# A helical minibinder for a phage gp6-like head-tail connector protein

The starting design was an 80-residue minibinder that laid two helices against its target, a phage gp6-like head-tail connector protein from Betaproteobacteria. Nothing was measured here: every structure and outcome came from a computational prediction.

Target sequence: MPLISMDLALAHLRAESGDEDILIRLYADAAVQAVCDYTERQFYPDQAQLDAAMLAGTAGDAPKVATASVLAAALLMLGHLYANREDTVVGVSVAELPMGAKSLLSSYRVGMGA

Starting binder: SDDDEEDEQLIIILEILQDTLEGAYENSDDKSKILKVVLLIFKLVVEIVKENGIKNEEVLELIKEVLEEMFEIMIDLLNQ

A model of the two together, with the target as the first chain:
Amino acid sequence: MPLISMDLALAHLRAESGDEDILIRLYADAAVQAVCDYTERQFYPDQAQLDAAMLAGTAGDAPKVATASVLAAALLMLGHLYANREDTVVGVSVAELPMGAKSLLSSYRVGMGA
Amino acid sequence: SDDDEEDEQLIIILEILQDTLEGAYENSDDKSKILKVVLLIFKLVVEIVKENGIKNEEVLELIKEVLEEMFEIMIDLLNQ
């Protein structure tokens, strides 16, 4: 299950389901990917999904259950992408996390070691 | 101080959750979808309380506001 469901995404963006659904799904997934890239971690919505991924050998790097801080950071990024969608509609771009999102994620970053 | 920064971060998180809660209620016409968002936010608020305990009065007041708003939404959904 994705960390940001469509229901959550639409709620946060104050958007209705409709013509933008595919774009909103894309932005939500990109927002989560940006959070994962910044922290060098894979996040899961709950312990059951983390456990299942661990059992399957697909858990990814430094896996962790997302907390409210992580989810809030992803939602901020989603809002950022959506607000600026006219600038990014034609292509895929690596979006920088807004400063508020980086602040929320600081304690989850894996060190630069190893 | 570090405690002040943590409390500021909690306020930001709670405000994002509150905004999202309001968005679900205001912009969805499907009670089931609204309920799913409400329950997720409730779970996240409970986790915040468990991890941080009772600390700052401003944080506590915001938690109360979010929970009260959830309750009002739940009552409205039941009355529909």

Helix 1 supplied most of the interface. Its Ile12, Ile13 and Ile16 covered a largely nonpolar target patch that included Ala68, Ala72, Leu75, Leu76 and Leu104. On either side, binder Gln9 hydrogen-bonded to target Ser103, and binder Thr20 to target His12. Farther along, the binder's Asp19, Glu22 and Glu26 formed salt bridges with Arg14 in a target loop. Helix 2 rested against target Asp7, Leu8, Ala11 and Ala68.

1. The first variant had leucine in place of both Ile16 and Glu22, and arginine in place of both Asn27 and Lys43. Its predicted affinity was lower. Leu16 kept the nonpolar contacts and reached target His12, but Leu22 gave up the salt bridge to target Arg14, and Arg27 moved from that arginine to target Leu10. The weaker hold on the loop may explain the loss.

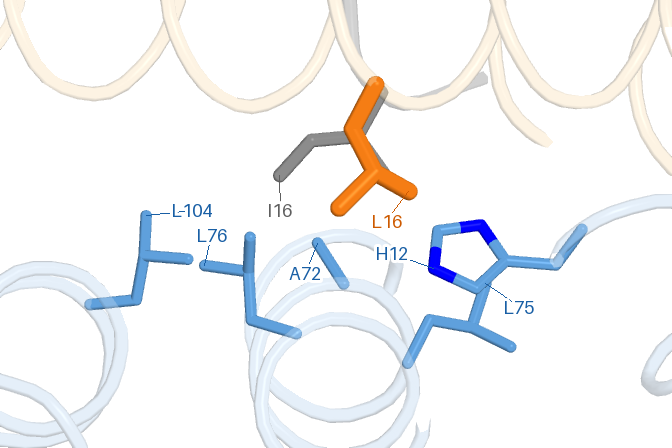
Leucine in place of Ile16 near target His12, Ala72, Leu75 and Leu76, with the old side chain gray, the new orange and the target blue. The close-ups each come from a single predicted structure, whose polar contacts are dashed; a bond that most other predictions lack is treated as absent in the text.

2. Leucine in place of Ile13, with threonine in place of Leu44, was inferior by the score. Ile13 had touched target Ala68, Ser69, Ala72 and Leu104, whereas leucine reached only Ala68. Thr44 still met target Ala68, so position 13 seemed the likelier cause, perhaps because that site suits a side chain branched close to the backbone.

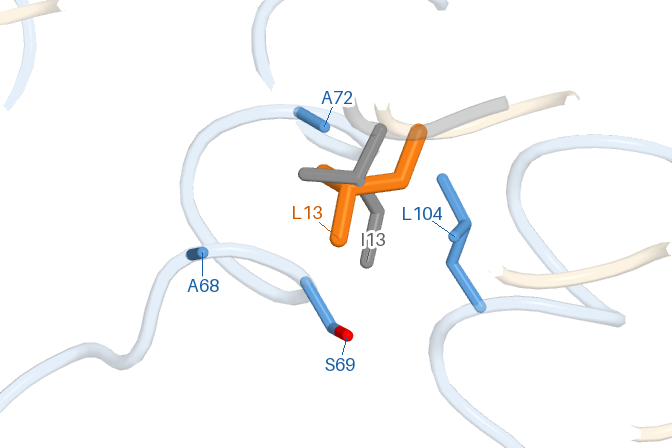
Leucine in place of Ile13, with target Ala68, Ser69, Ala72 and Leu104.

3. Threonine in place of Asp19, isoleucine in place of Leu44, valine in place of Ile48 and asparagine in place of Glu51 were together disfavored by the calculation. Neutral Thr19 lost both the salt bridge and the backbone hydrogen bond to target Arg14, and the shorter Val48 only grazed target Ala68. Ile44 added a contact with target Leu71, apparently too little to compensate.

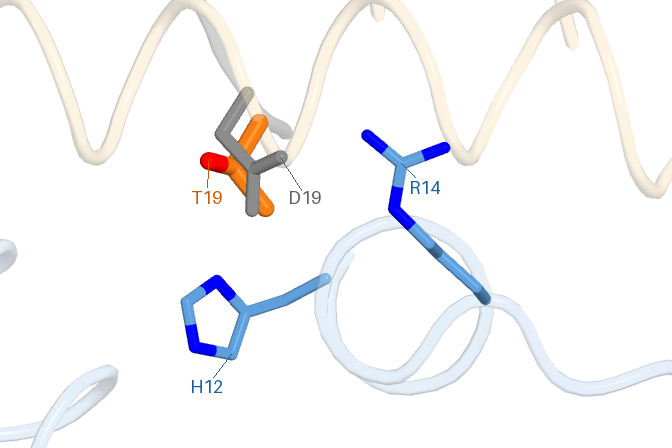
Threonine in place of Asp19, beside target His12 and Arg14.

4. With tryptophan in place of Ile13 and tyrosine in place of Lys33, predicted affinity was far lower. The binder could no longer be placed reliably. Ile13 had sat against target Ala68 and Ala72, probably leaving no room for an indole, though Lys33 had also touched the target, at Asp7.

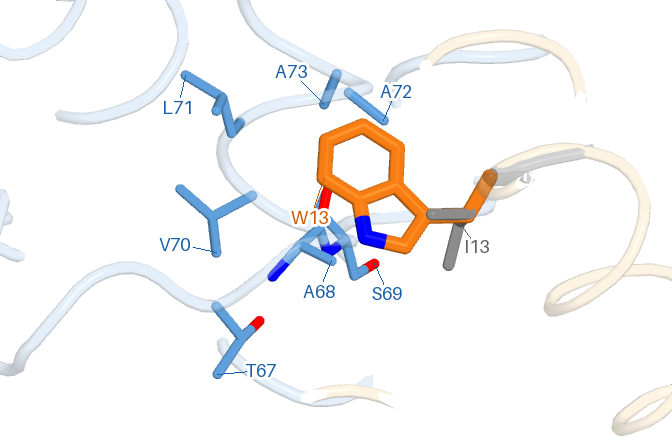
Tryptophan in place of Ile13, laid onto the earlier pose by target Ala68, Ser69 and Ala72.

5. A variant with isoleucine in place of Asp19, tyrosine in place of Glu26, serine in place of Val37 and phenylalanine in place of Ile48 was far inferior by the score. No trustworthy complex emerged. Removing acidic partners of target Arg14 could have contributed, as could losing the valine that lay against target Asp7, Leu8 and Ala11.

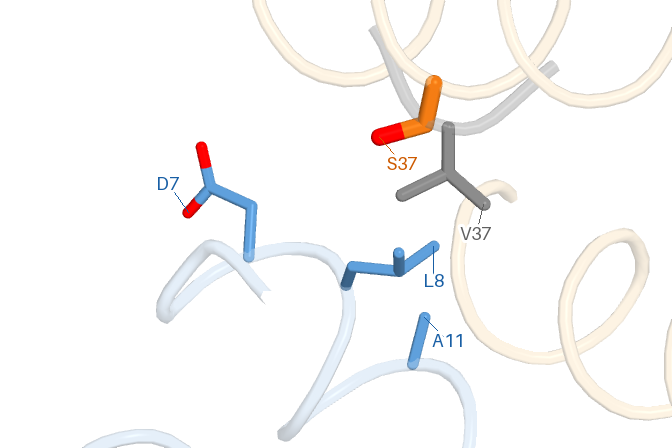
Serine in place of Val37, with target Asp7, Leu8 and Ala11.

6. Phenylalanine in place of Ile16, glutamine in place of Asp19, isoleucine in place of Ala24 and arginine in place of Asn27 were strongly disfavored by the calculation. The docking became uncertain. Added bulk facing target Ala72 and Ala11 may have held helix 1 away, and glutamine offered target Arg14 no charge.

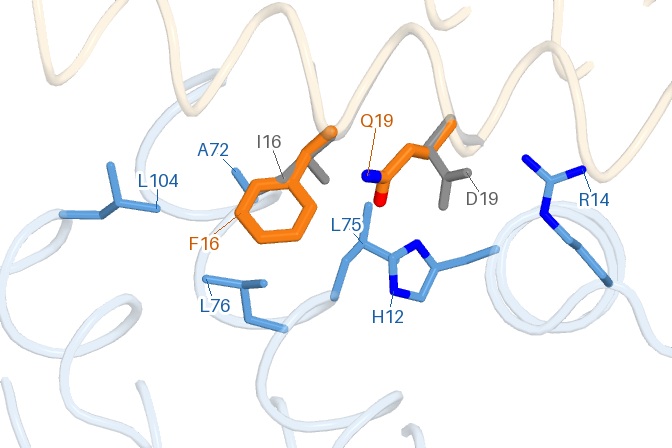
Phenylalanine and glutamine in place of Ile16 and Asp19, laid onto the earlier pose near target His12, Arg14 and Leu75.

7. Alanine in place of Ile16 and glycine in place of Asn27 gave much lower predicted affinity, with no well-defined binding mode. A methyl group presumably could not fill the space isoleucine had occupied against target Ala72, Leu75 and Leu76. Glycine also removed a side chain that had touched target Arg14.

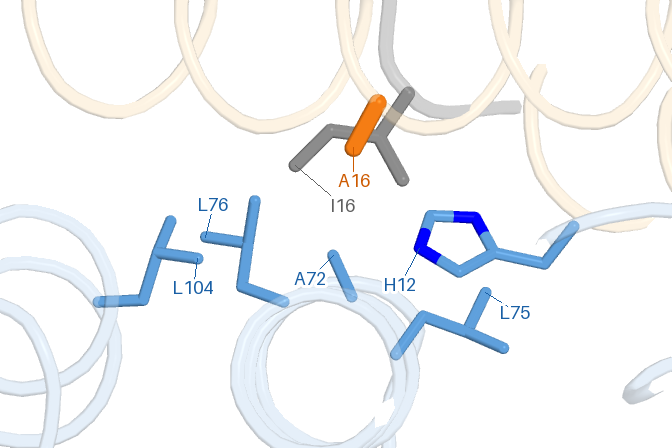
Alanine in place of Ile16, facing target Ala72, Leu75 and Leu76.

8. Methionine in place of both Ile13 and Glu26, alanine in place of Gly23 and phenylalanine in place of Lys43 made a variant far inferior by the score. Its placement was too doubtful for contacts to be read. Plausible costs were the loss of branching at position 13 and of Glu26's salt bridge to target Arg14.

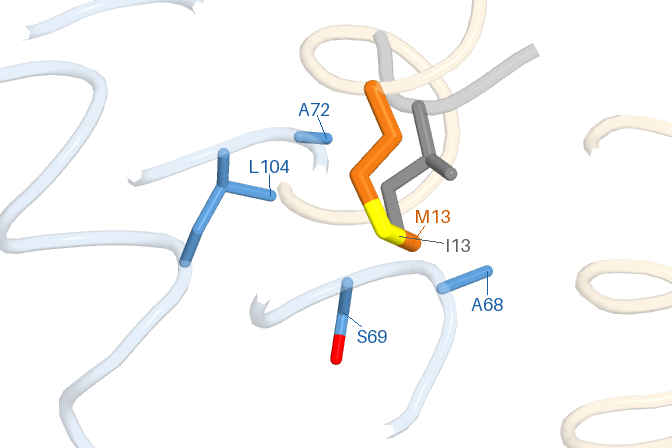
Methionine in place of Ile13, among target Ala68, Ser69, Ala72 and Leu104.

9. With threonine in place of Ile13 and leucine in place of Glu65, predicted affinity was higher, and this variant replaced the starting design as the incumbent. Threonine, smaller than isoleucine but likewise beta-branched, kept target Ala68, Ser69 and Ala72 while releasing Leu104. Binder Glu5 and Gln9 gained hydrogen bonds to target Ser106, suggesting that helix 1 had settled differently. Leu65, on helix 3, made no lasting target contact, although an indirect contribution remained possible.

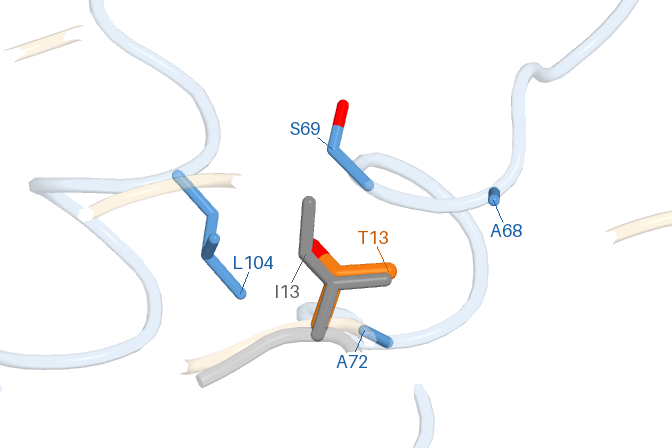
Threonine in place of Ile13, with target Ala68, Ser69, Ala72 and Leu104.

10. Glycine in place of Asn27, threonine in place of Leu40, glutamate in place of Lys43 and valine in place of Ile48 proved superior by the score, and all passed into the incumbent. Position 27 let go of target Arg14, positions 40 and 48 now only brushed target Leu8 and Ala68, and position 43 stayed off the interface. Elsewhere, binder Thr13 gained a hydrogen bond to target Ser69, and binder Thr20 and Ala24 gained packing against target Leu8 and Ala11, respectively. Binder Lys33 lost target Asp7, and binder Val37 lost target Leu8. Trimming helix 2 may have let helix 1 seat better. Gly27's presence here also made Ala16 the likelier problem in variant 7.

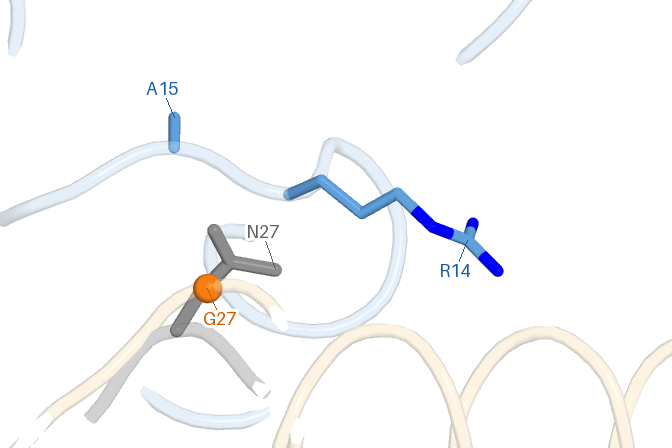
Glycine in place of Asn27, near target Arg14 and Ala15.

11. Aspartate in place of Glu5 and glutamate in place of Gln9 lowered predicted affinity relative to the new incumbent. The shorter Asp5 no longer reached target Ser106. Glu9 still lay on target Leu104 but lost the hydrogen bonds to target Ser106 and the Ser103 backbone, probably because a carboxylate cannot donate as an amide does.

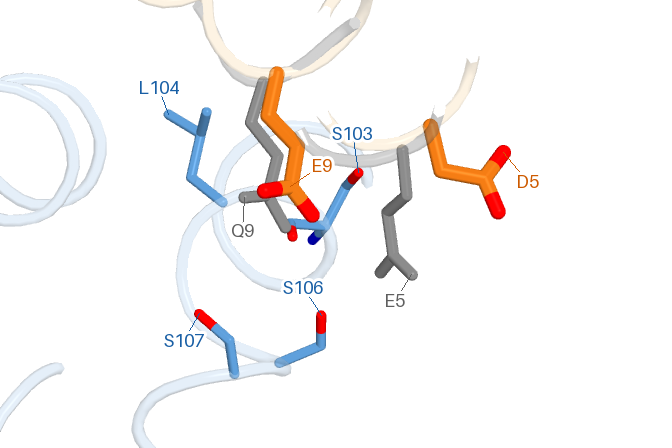
Aspartate and glutamate in place of Glu5 and Gln9, with target Ser103, Leu104 and Ser106.

12. Tyrosine in place of Thr20, with phenylalanine in place of Leu44, was heavily disfavored by the calculation, which found no dependable pose. Thr20 had nestled among target Leu8, Ala11 and His12, and Leu44 against target Ala68 and Leu71. Aromatic rings likely overfilled one or both sites.

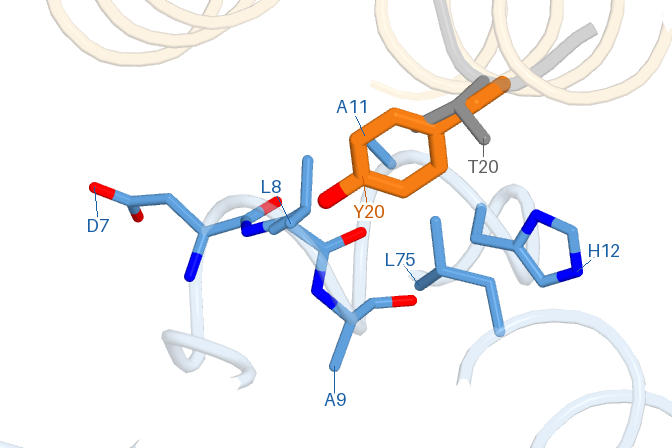
Tyrosine in place of Thr20, laid onto the earlier pose by target Leu8, Ala11 and His12.

13. Phenylalanine in place of Thr13 and leucine in place of Ile41 left predicted affinity far lower and the binder's position unresolved. Ile41 had only skimmed target Leu8, so suspicion fell on Phe13. It lacked the hydroxyl for target Ser69 and, like tryptophan earlier, was probably too large.

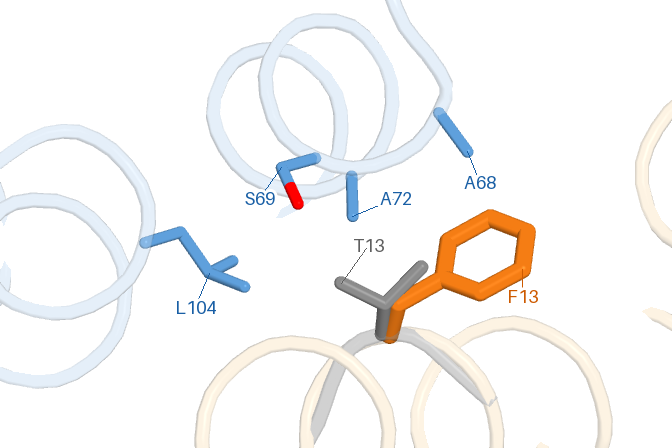
Phenylalanine in place of Thr13, with target Ala68, Ser69 and Ala72.

14. Isoleucine in place of both Thr20 and Glu22 was far inferior by the score. Position 22 was marginal to target Arg14 before and after, which pointed to position 20. Ile20 still touched target His12 but lost the hydrogen bond, along with the packing on target Leu8 and Ala11. Binder Ile16 also lost target Leu75, binder Ala24 lost target Ala11, and Glu26's salt bridge broke, although binder Thr40 gained target Leu8. Threonine's hydroxyl and modest size may have kept the helix aligned.

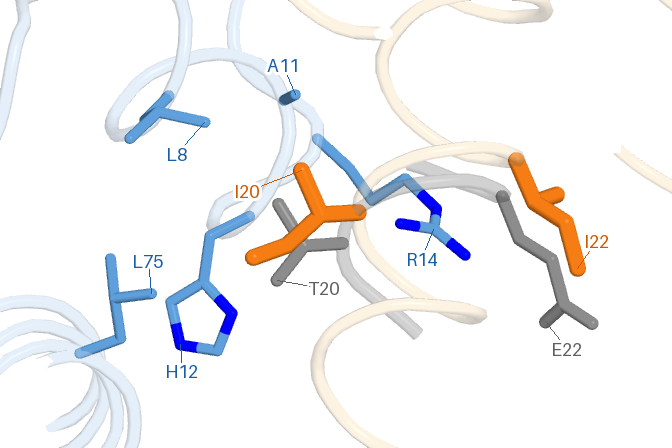
Isoleucine in place of Thr20 and Glu22, with target Leu8, Ala11, His12 and Arg14.

15. Valine in place of both Ile12 and Thr40, isoleucine in place of Glu22 and leucine in place of Glu26 were disfavored by the calculation. Val12 kept target Leu104, and contacts at positions 22 and 40 stayed faint. Leu26 lost the salt bridge to target Arg14, plausibly the main cost. Binder Asp19's backbone hydrogen bond to that arginine also went, as did binder Thr13's bond to target Ser69.

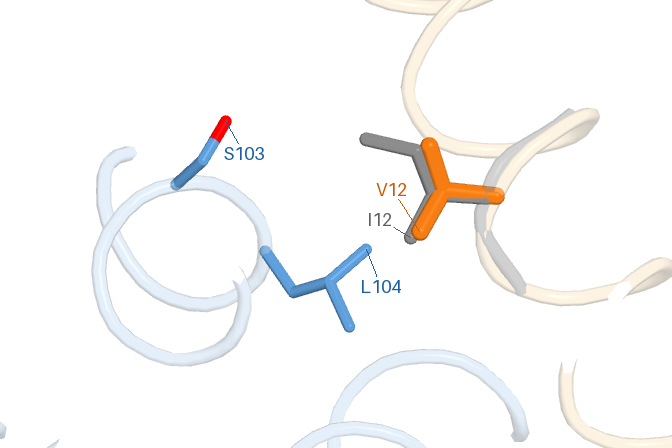
Valine in place of Ile12, beside target Ser103 and Leu104.

16. With glutamate in place of Thr20 and valine in place of Gly23, predicted affinity was much lower, and no credible arrangement appeared. Glutamate would have pushed a charge into threonine's snug site, while valine may have crowded target Ala11 and Arg14, which glycine had just grazed.

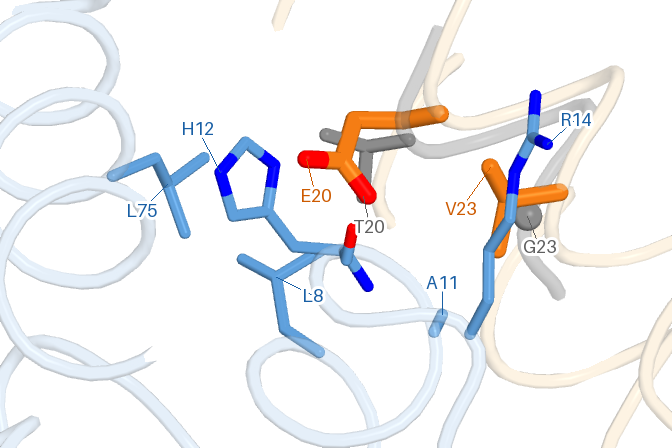
Glutamate and valine in place of Thr20 and Gly23, with target Ala11, His12 and Arg14.

Variant 10 was the best overall, far superior to the start by the score and with a confidently predicted interface. It carried Thr13, Gly27, Thr40, Glu43, Val48 and Leu65. Its unchanged Glu47 also lay against target Thr67 and hydrogen-bonded to the backbone of target Ala68.

Final binder: SDDDEEDEQLIITLEILQDTLEGAYEGSDDKSKILKVVLTIFELVVEVVKENGIKNEEVLELIKLVLEEMFEIMIDLLNQ

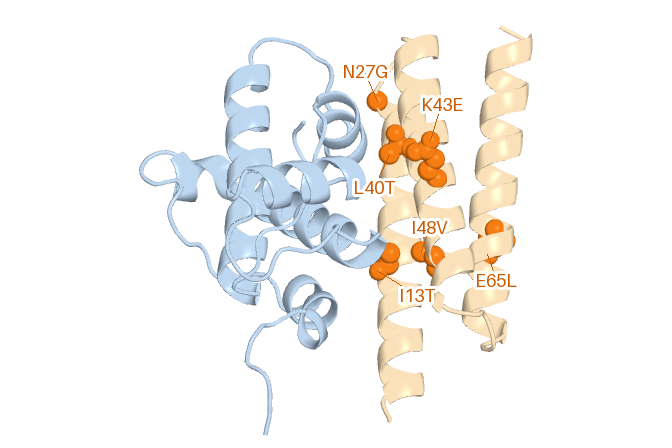
The final complex, with the target pale blue, the binder pale orange and side chains that differ from the start as orange spheres.

Because mutations always came in groups, preferences at single positions remained inferences. The predictions favored a close-fitting helix 1, with aliphatic side chains at 12 and 16 on the target's leucine-rich patch and small, hydrogen-bonding threonines at 13 and 20 for target Ser69 and His12. They also favored polar anchors at both ends: binder Glu5 and Gln9 for the target's Ser103 and Ser106 region, and acids at 19 and 26 for target Arg14. Helix 2 gave support through Val37, Leu44 and Glu47, and tolerated smaller residues at 40 and 48. The changes to avoid in the binder were leucine, methionine or aromatics at 13, a marked change of size at 16, larger residues at 20, and loss of the amide at 9 or the charges at 19 and 26.